Side-chain substitutions in a nanobody designed against a GDSL-like lipase/acylhydrolase

The target was a GDSL-like lipase/acylhydrolase from Lactobacillales, with this sequence: MKIDHTLEKPIHTSYTLHLIDETRRPFILICPGGGYTHLAYEKEGLAIQMWLNEAGYHTGILAYQVQHIHYKTFLSDIEKIMSELRTHPVLDQIFVLGFSAGAHVAGLIGSKISPRPDGLLLAYPVVSFVEPFSHRGSWQNLLGETASFELRSQFSLEKIVDTKTPPCFIWHTITDQAVPVENSLCLLTALKAKQVPVECHLFPEGRHGLGILPEVPHLLQWQGLAENWLKERQSQNERY

The starting nanobody, numbered sequentially rather than by an antibody scheme, was: EVQLVESGGGLVQAGGSLRLSCVASGIIVRLYDLAWYRQPPGNERDWVATIYSDIAEYADSVKGRFTVSRDNAKNTLYLQMNSLEPEDTATYYCWDFAFDIWGQGTLVTVSS

In silico complex, binder last:
């Protein structure tokens, strides 16, 4: 069951819902990557939705603003969407799964806006907007080419995670040349310092953005690891 | 140093075809997600197509008419444009996600 939701149109923020049935189920909001310049909608949206629906989760895909972004409106639109999702009658726990720049969006959802989700899954995340390993295109597209260090710091996940940031699942490859693995390493350190539960899987080889593509079969293990992590979050929250 | 250089633009009549090339240096095209964008005169830059591994995605306005491909031996990205329309008139850019590098662009003009 697919439902399109478009907010006010100066900036084209929308989401779709892909409900399995009318049963109350855990829900995953999917944030595709694309460096804040476009959305890798098929690779990091639709493909992921199909996998997770088959695994028993209701899903949604967030079509957040790209290119000419007004970051204050960007945040307020996503906040409205998260509020709507929290009141939806068939969505139970709410997780956010993001890829690349979409993982940066997921991190903002978990650390900078309300209501917070119940967990974050971050695949090869863009994290820092201030460190030498930051993805320049992402912060320039979100904040503007002349964004100050102070502004970039307010959007650097390693600087904004707090004690209310929900539990995180992170995976990355050591050889990622587009978004260096140091992004995940610095986030891991920051989450630990805030005592946020975090699980991190680092794989030896793989180019950026492989998602669930079969190019490097060893990486496909992350799907099973993520499913197990999701089940653990449900068991601890729901049952003794 | 990473560079992307587009070529193959020109003047073409409606219904015609052109093939654009984007030659990369300092980056291996097989290992990165690469895209074509276009900027119509006086308008914003629009996404056209992206190639990921063996998968290509296209904007609705060009589906069925445009094909993106690459030649790994020549380190080159291609955009084959068929059934061109006047609305396809734009400067076409090659873009690389990893380093956020844009080419200089190549102008395509489609006459009625």
């Amino acid at each position: 069951m697919k439902i399109d939701h478009t907010l006010e149109k100066p900036i084209h923020t929308s989401y779709t819902l892909h409900l399995i049935d009318e049963t109350r189920r855990p829900f995953i909001l999917i944030c595709p990557g694309g460096g804040y310049t476009h959305l890798a909608y098929e690779k990091e949206g639709l493909a992921i939705q199909m996998w997770l629906n088959e695994a028993g989760y209701h899903t949604g895909i967030l079509a957040y603003q790209v290119q000419h972004i007004h970051y204050k409106t960007f945040l307020s639109d996503i906040e409205k969407i998260m509020s709507e999702l929290r009141t939806h009658p068939v969505l139970d726990q709410i997780f956010v799964l993001g890829f690349s720049a979409g993982a940066h969006v997921a991190g903002l959802i978990g650390s900078k806006i309300s209501p917070r989700p119940d967990g974050l899954l971050l695949a090869y995340p863009v994290v820092s907007f201030v460190e030498p390993f930051s993805h320049r295109g992402s912060w320039q597209n979100l904040l503007g080419e002349t964004a100050s260090f102070e502004l970039r710091s307010q959007f650097s996940l390693e600087k904004i995670v707090d004690t209310k940031t929900p539990p995180c699942f992170i995976w990355h490859t050591i050889t990622d040349q587009a978004v260096p693995v140091e992004n995940s390493l610095c986030l891991l350190t920051a989450l630990k310092a805030k005592q946020v539960p975090v699980e991190c899987h680092l794989f030896p080889e793989g180019r950026h953005g492989l998602g669930i593509l079969p190019e490097v079969p060893h990486l496909l293990q992350w799907q099973g690891l993520a499913e197990n992590w999701l089940k653990e979050r449900q068991s601890q929250n729901e049952r003794y | 140093e990473v560079q992307l250089v587009e070529s193959g633009g020109g003047l073409v009549q409606a219904g015609g075809s052109l093939r654009l090339s984007c030659v990369a240096s300092g980056i291996i095209v097989r290992l990165y997600d690469l895209a074509w964008y276009r900027q119509p005169p006086g308008n914003e830059r629009d996404w056209v197509a992206t190639i990921y591994s063996d998968i290509a995605e296209y904007a609705d306005s060009v589906k069925g008419r445009f094909t993106v491909s690459r030649d790994n031996a020549k380190n080159t990205l291609y955009l084959q444009m068929n059934s061109l329309e006047p609305e396809d008139t734009a400067t076409y850019y090659c873009w690389d996600f990893a380093f956020d590098i844009w080419g200089q662009g190549t102008l395509v003009t489609v006459s009625s």

All structures and binding outcomes described here were computed, not measured.

The first candidate changed the binder's Tyr32 to Gly in CDR1 and Ser53 to Lys in CDR2. Neither original residue had known partners, because the starting design had no reliable placement on the target. Predicted binding was weaker. The candidate also lacked a dependable pose, so no contact could explain the result, and the starting design remained the incumbent.

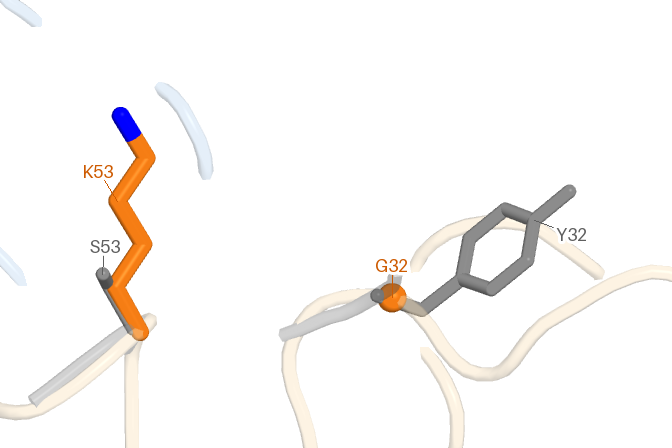
Tyr32 to Gly and Ser53 to Lys, with the old binder laid onto the new pose and no target residue near enough to draw; close-ups show old side chains in gray, new ones in orange and target residues in blue. In every panel, a dashed line is a polar contact in that particular model; the description keeps to bonds found in a majority of the models.

In CDR3, where contacts were equally undefined, a candidate combined Phe97 to Tyr with Phe99 to Leu. The pair was expected to reduce affinity and was dropped. One ring had gained a hydroxyl and the other had become aliphatic, but without a settled pose neither change could be blamed.

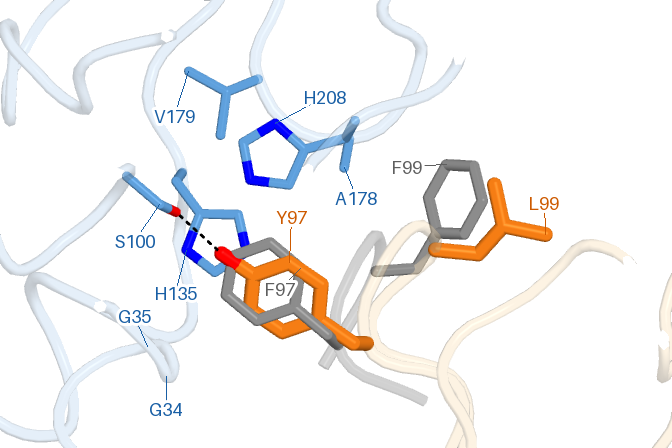
Phe97 to Tyr and Phe99 to Leu, with target residues including Gly35, His135, Val179 and His208.

Asp33 to Pro altered another CDR1 residue with no assignable partner. This was predicted to diminish binding, and Asp33 stayed. Proline restricts the backbone and removes an amide hydrogen, which may have disturbed the loop, though the placement remained too uncertain to tell.

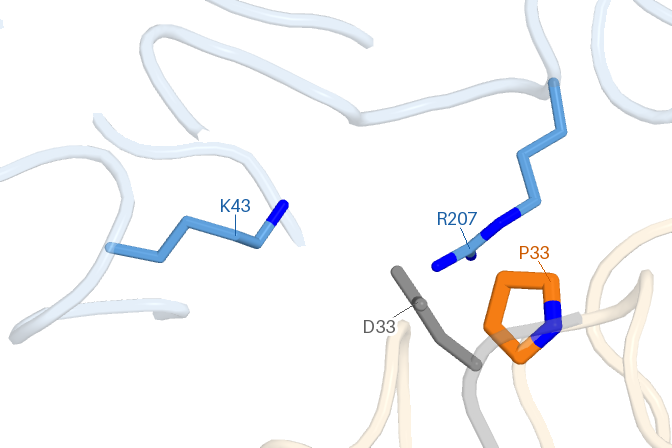
Asp33 to Pro, with the target's Lys43 and Arg207.

Tyr52 to Phe removed a hydroxyl from a CDR2 residue whose contacts were likewise unknown. Predicted binding was stronger, and the candidate became the incumbent. The nanobody now had a well-defined pose, with Phe52 lying against the target's Lys43, Arg207, His208, Gly209, Leu210 and Leu213. Leucines and the hydrocarbon stems of lysine and arginine make good surroundings for a nonpolar ring. The hydroxyl had probably lacked either room or a hydrogen-bonding partner there.

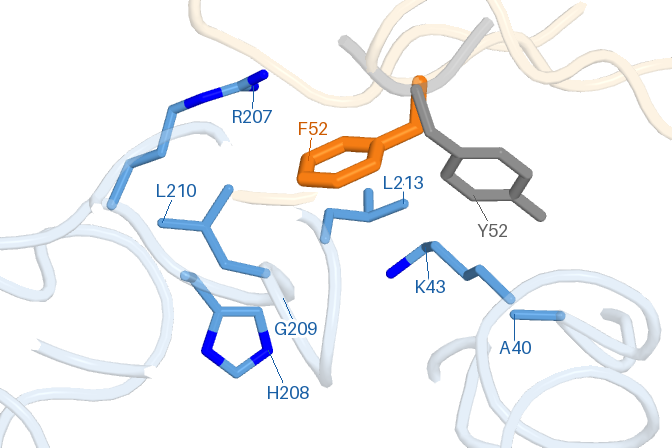
Tyr52 to Phe, with target residues including Lys43, Arg207, His208, Leu210 and Leu213.

Ser53 to Phe replaced the neighboring binder residue, which formed hydrogen bonds with the target's Arg207 and Glu215. The substitution was expected to reduce affinity sharply and was discarded. No credible pose survived. A bulky ring could not reproduce the serine's hydrogen bonds and may have crowded this charged spot.

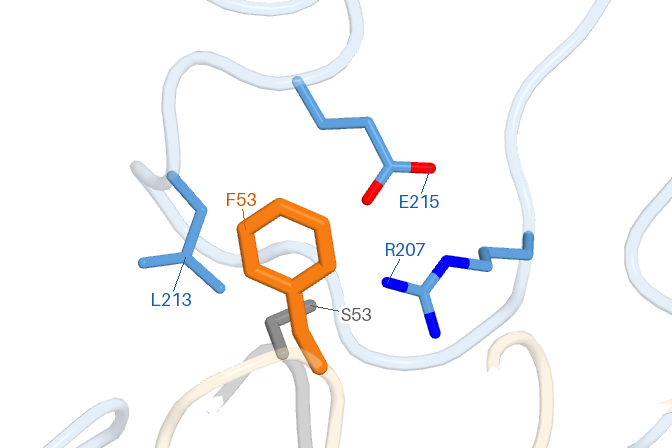
Ser53 to Phe, with the target's Arg207, Leu213 and Glu215.

Further along CDR2 came Glu57 to Leu. The glutamate rested on the target's Ala40, Tyr41 and Glu42 and formed hydrogen bonds to the backbone of the latter two. Predicted binding was far weaker, so the incumbent stood. The pose again became unreliable. A carboxylate can accept hydrogen bonds from a loop's backbone amides, whereas a leucine side chain cannot, and that anchorage apparently outweighed any repulsion from Glu42.

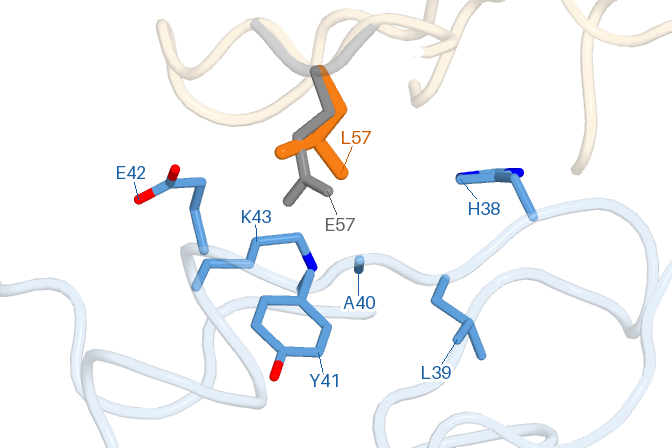
Glu57 to Leu, with the variant laid onto the earlier design's pose beside target residues His38 to Lys43.

Leu31 to Gln changed a CDR1 residue that bonded to the target's Arg207 through its own backbone. This candidate was predicted to boost binding and took over as incumbent. Gln31 kept the hydrogen bond and also packed against the arginine. A long, polar side chain plausibly suited that charged neighbor better than a branched hydrocarbon did.

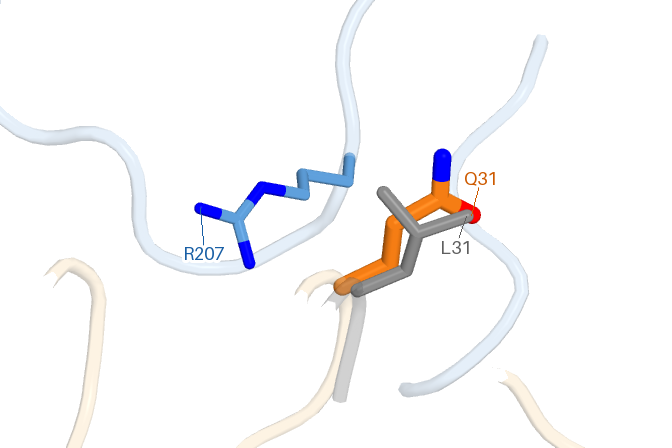
Leu31 to Gln, with the target's Arg207.

Two more CDR1 substitutions came together, Arg30 to Glu and Asp33 to Glu. The backbone of Arg30 formed a hydrogen bond with the target's Arg207, while Asp33 had no consistent partner. The combination was expected to enhance affinity, and both were carried forward. Glu30 preserved the backbone bond, and Glu33 reached the target's His38 with a new hydrogen bond. The extra methylene at position 33 may have helped, as may the removal of positive charge near Arg207, but their effects were not separated.

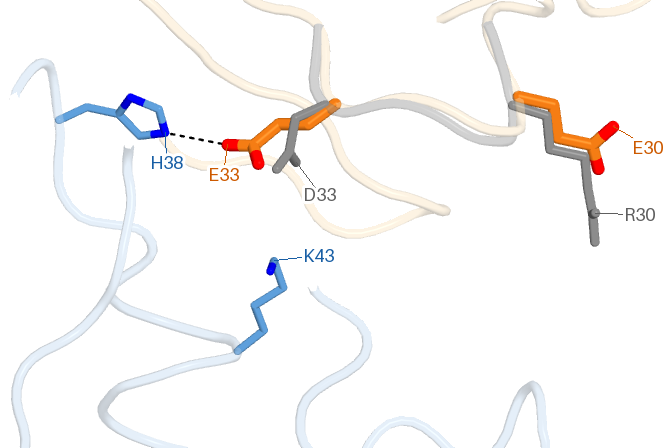
Arg30 to Glu and Asp33 to Glu, with the target's His38 and Lys43.

Ser53 to Val was paired with Asp100 to Ile in CDR3. In the incumbent, the serine was hydrogen-bonded to the target's Arg207 and the aspartate formed a salt bridge with Arg136. Predicted binding was weaker, and neither substitution was kept. Val53 only grazed Arg207, Leu213 and Glu215. Ile100 lay against the target's His135, Arg136 and Gly137, bonding to Arg136 through its own backbone. Both side chains had lost their polar interactions, and the added packing seemingly did not compensate.

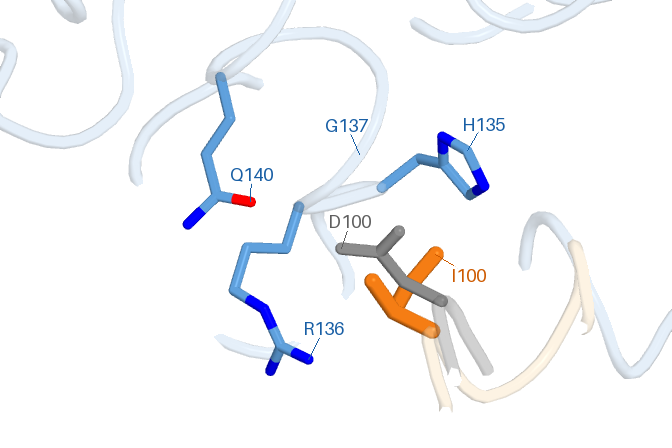
Asp100 to Ile, with the target's His135, Arg136, Gly137 and Gln140.

Another candidate combined the reversion Phe52 to Tyr with Glu57 to Tyr. Phe52 occupied the target patch around Leu210 and Leu213, and Glu57 held the backbone of Tyr41 and Glu42. The pair was predicted to diminish binding greatly and was set aside. The nanobody lost its defined placement. Either change might have sufficed, since the earlier designs with Tyr52 and the one lacking Glu57 had also been without a reliable pose.

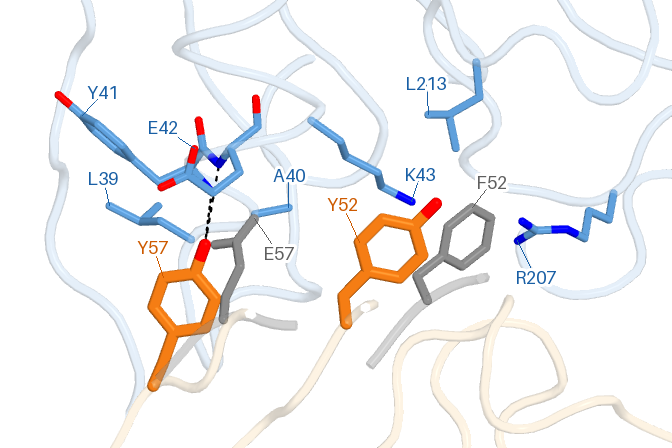
Phe52 to Tyr and Glu57 to Tyr, with target residues including Tyr41, Glu42, Lys43, Arg207 and Leu213.

Ser53 to Gln lengthened the binder side chain that bonded to the target's Arg207 while keeping it polar. It was expected to reduce affinity, so serine remained. Gln53 formed a hydrogen bond with Glu215 but none with Arg207. Polarity alone therefore seemed insufficient, and the position probably needed a short side chain with a well-placed hydroxyl.

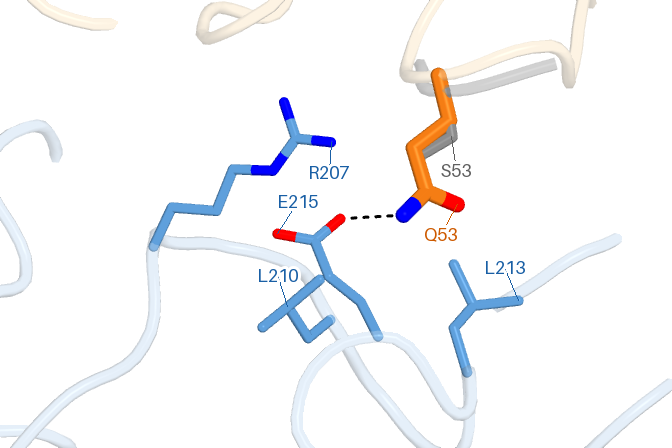
Ser53 to Gln, with the target's Arg207, Leu210, Leu213 and Glu215.

Thr50 to Val in CDR2 came with Asp100 to Glu. Thr50 both packed against and hydrogen-bonded to the target's His38, and Asp100 made the salt bridge with Arg136. Predicted binding was stronger, making this the new incumbent. Val50 retained the packing without the hydrogen bond. Glu100 gave up the salt bridge, lying instead against His135 and Arg136 and bonding to the backbone of Arg136 and Gly137. Elsewhere, the binder's Glu30 lost its backbone bond to Arg207. The longer carboxylate may have been better placed to reach the amides of this helical segment, although valine could also have supplied the gain.

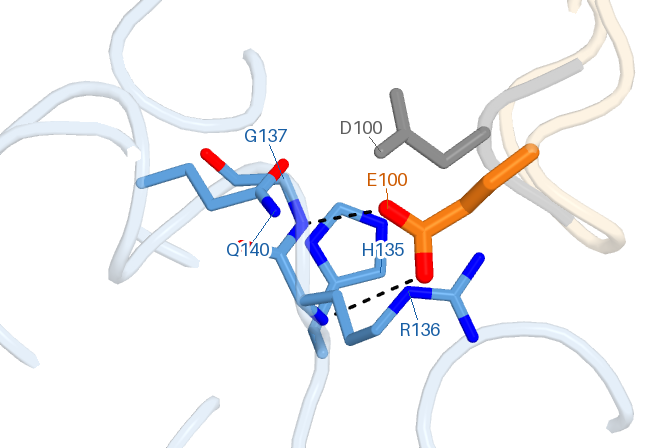
Asp100 to Glu, with the target's His135, Arg136, Gly137 and Gln140.

Glu30 to Gln and Phe52 to His were tried together. Glu30 now merely brushed the target's Arg207, whereas Phe52 was packed broadly between Lys43 and the Arg207 to Leu213 loop. This candidate was predicted to diminish binding and was not adopted. Gln30 remained peripheral. His52 touched Lys43 and Gly209 and bonded to the backbone of His208, but no longer packed against Arg207, His208 or the leucines. The smaller, more polar ring was the likelier cause, though the lost charge at position 30 could have contributed.

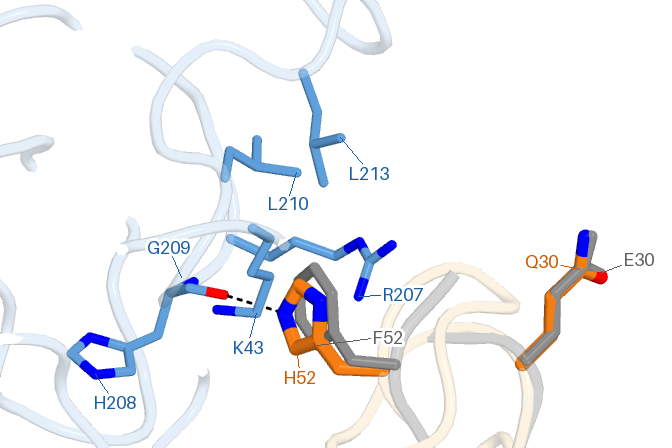
Phe52 to His and Glu30 to Gln, with target residues including Lys43, Arg207, His208, Leu210 and Leu213.

Phe52 to Gln and Phe97 to Gln replaced two binder rings at once. Phe52 covered the leucine-lined patch, while Phe97 nestled among the target's Gly35, His135, Ala178, Val179 and His208 and bonded to His135 through its backbone. Far weaker binding was predicted, and the incumbent was retained. No dependable pose remained. Flexible amides presumably could not replace such broad nonpolar surfaces, but the loss could not be divided between the two positions.

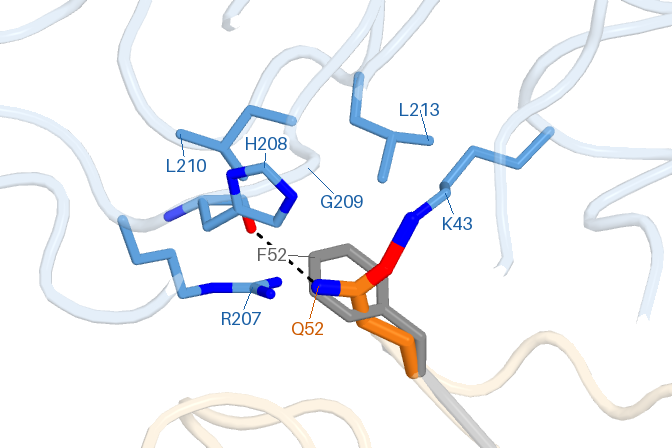
Phe52 to Gln, with target residues including Lys43, Arg207, His208, Leu210 and Leu213.

Ile55 to Phe in CDR2 accompanied Phe97 to Tyr. Ile55 leaned on the target's Lys43 and Leu213, and Phe97 filled the site bounded by His135, Val179 and His208. The pair was expected to reduce affinity, and neither was kept. Phe55 added contact with Glu42. Tyr97 gained a hydrogen bond to the target's Ser100 but lost its packing on Val179, and the binder's Glu30 regained its backbone bond to Arg207. These contacts did not clearly explain the result. The hydroxyl may have shifted the ring unfavorably, or Phe55 may have been too bulky.

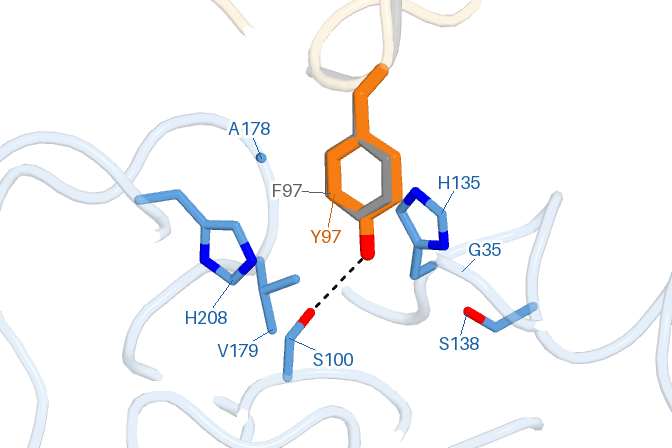
Phe97 to Tyr, with target residues including Gly35, Ser100, His135, Val179 and His208.

The best design overall was the incumbent established by Thr50 to Val and Asp100 to Glu, which also carried Arg30 to Glu, Leu31 to Gln, Asp33 to Glu and Tyr52 to Phe. Its predicted binding was far stronger than that of the start, and its interface was modelled with confidence. Its sequence was: EVQLVESGGGLVQAGGSLRLSCVASGIIVEQYELAWYRQPPGNERDWVAVIFSDIAEYADSVKGRFTVSRDNAKNTLYLQMNSLEPEDTATYYCWDFAFEIWGQGTLVTVSS

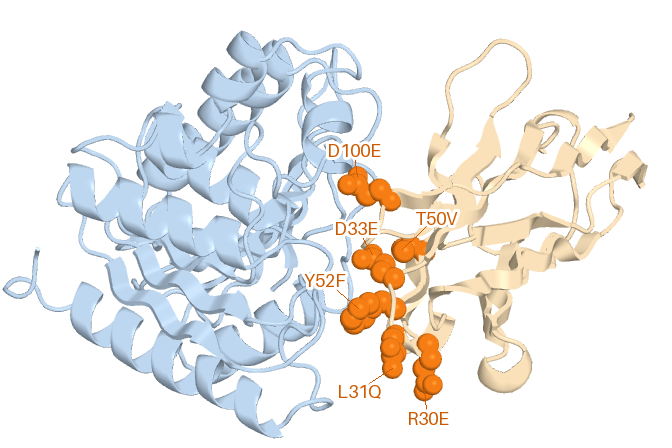
The final complex, with the target in pale blue, the binder in pale orange and side chains that differ from the start as orange spheres.

The predictions favored a binder with nonpolar rings at two sites: Phe52 against the target's Lys43 and the Arg207 to Leu213 loop, and Phe97 among His135, Ala178, Val179 and His208. The evidence was firmer for position 52, since position 97 was never changed alone. Around these rings, they favored polar side chains of the proper reach. Glu57 and Glu100 bonded to the target backbone at Tyr41 and Glu42 and at Arg136 and Gly137, respectively, the short Ser53 and the longer Gln31 met Arg207, and Glu33 reached His38. Val50 and Ile55 supplied compact packing. The binder's Tyr32 and its framework residues Tyr37, Glu44, Asp46 and Trp47 also made contacts, though their individual importance was untested.

The predictions argued against a hydroxyl or a polar replacement at position 52, larger residues at 53, and the loss of the carboxylate at 57. Designs with Tyr or Gln at 97, or Ile at 100, also fared worse, always alongside another substitution. A new hydrogen bond was no guarantee of stronger predicted binding, particularly when it came at the cost of established packing.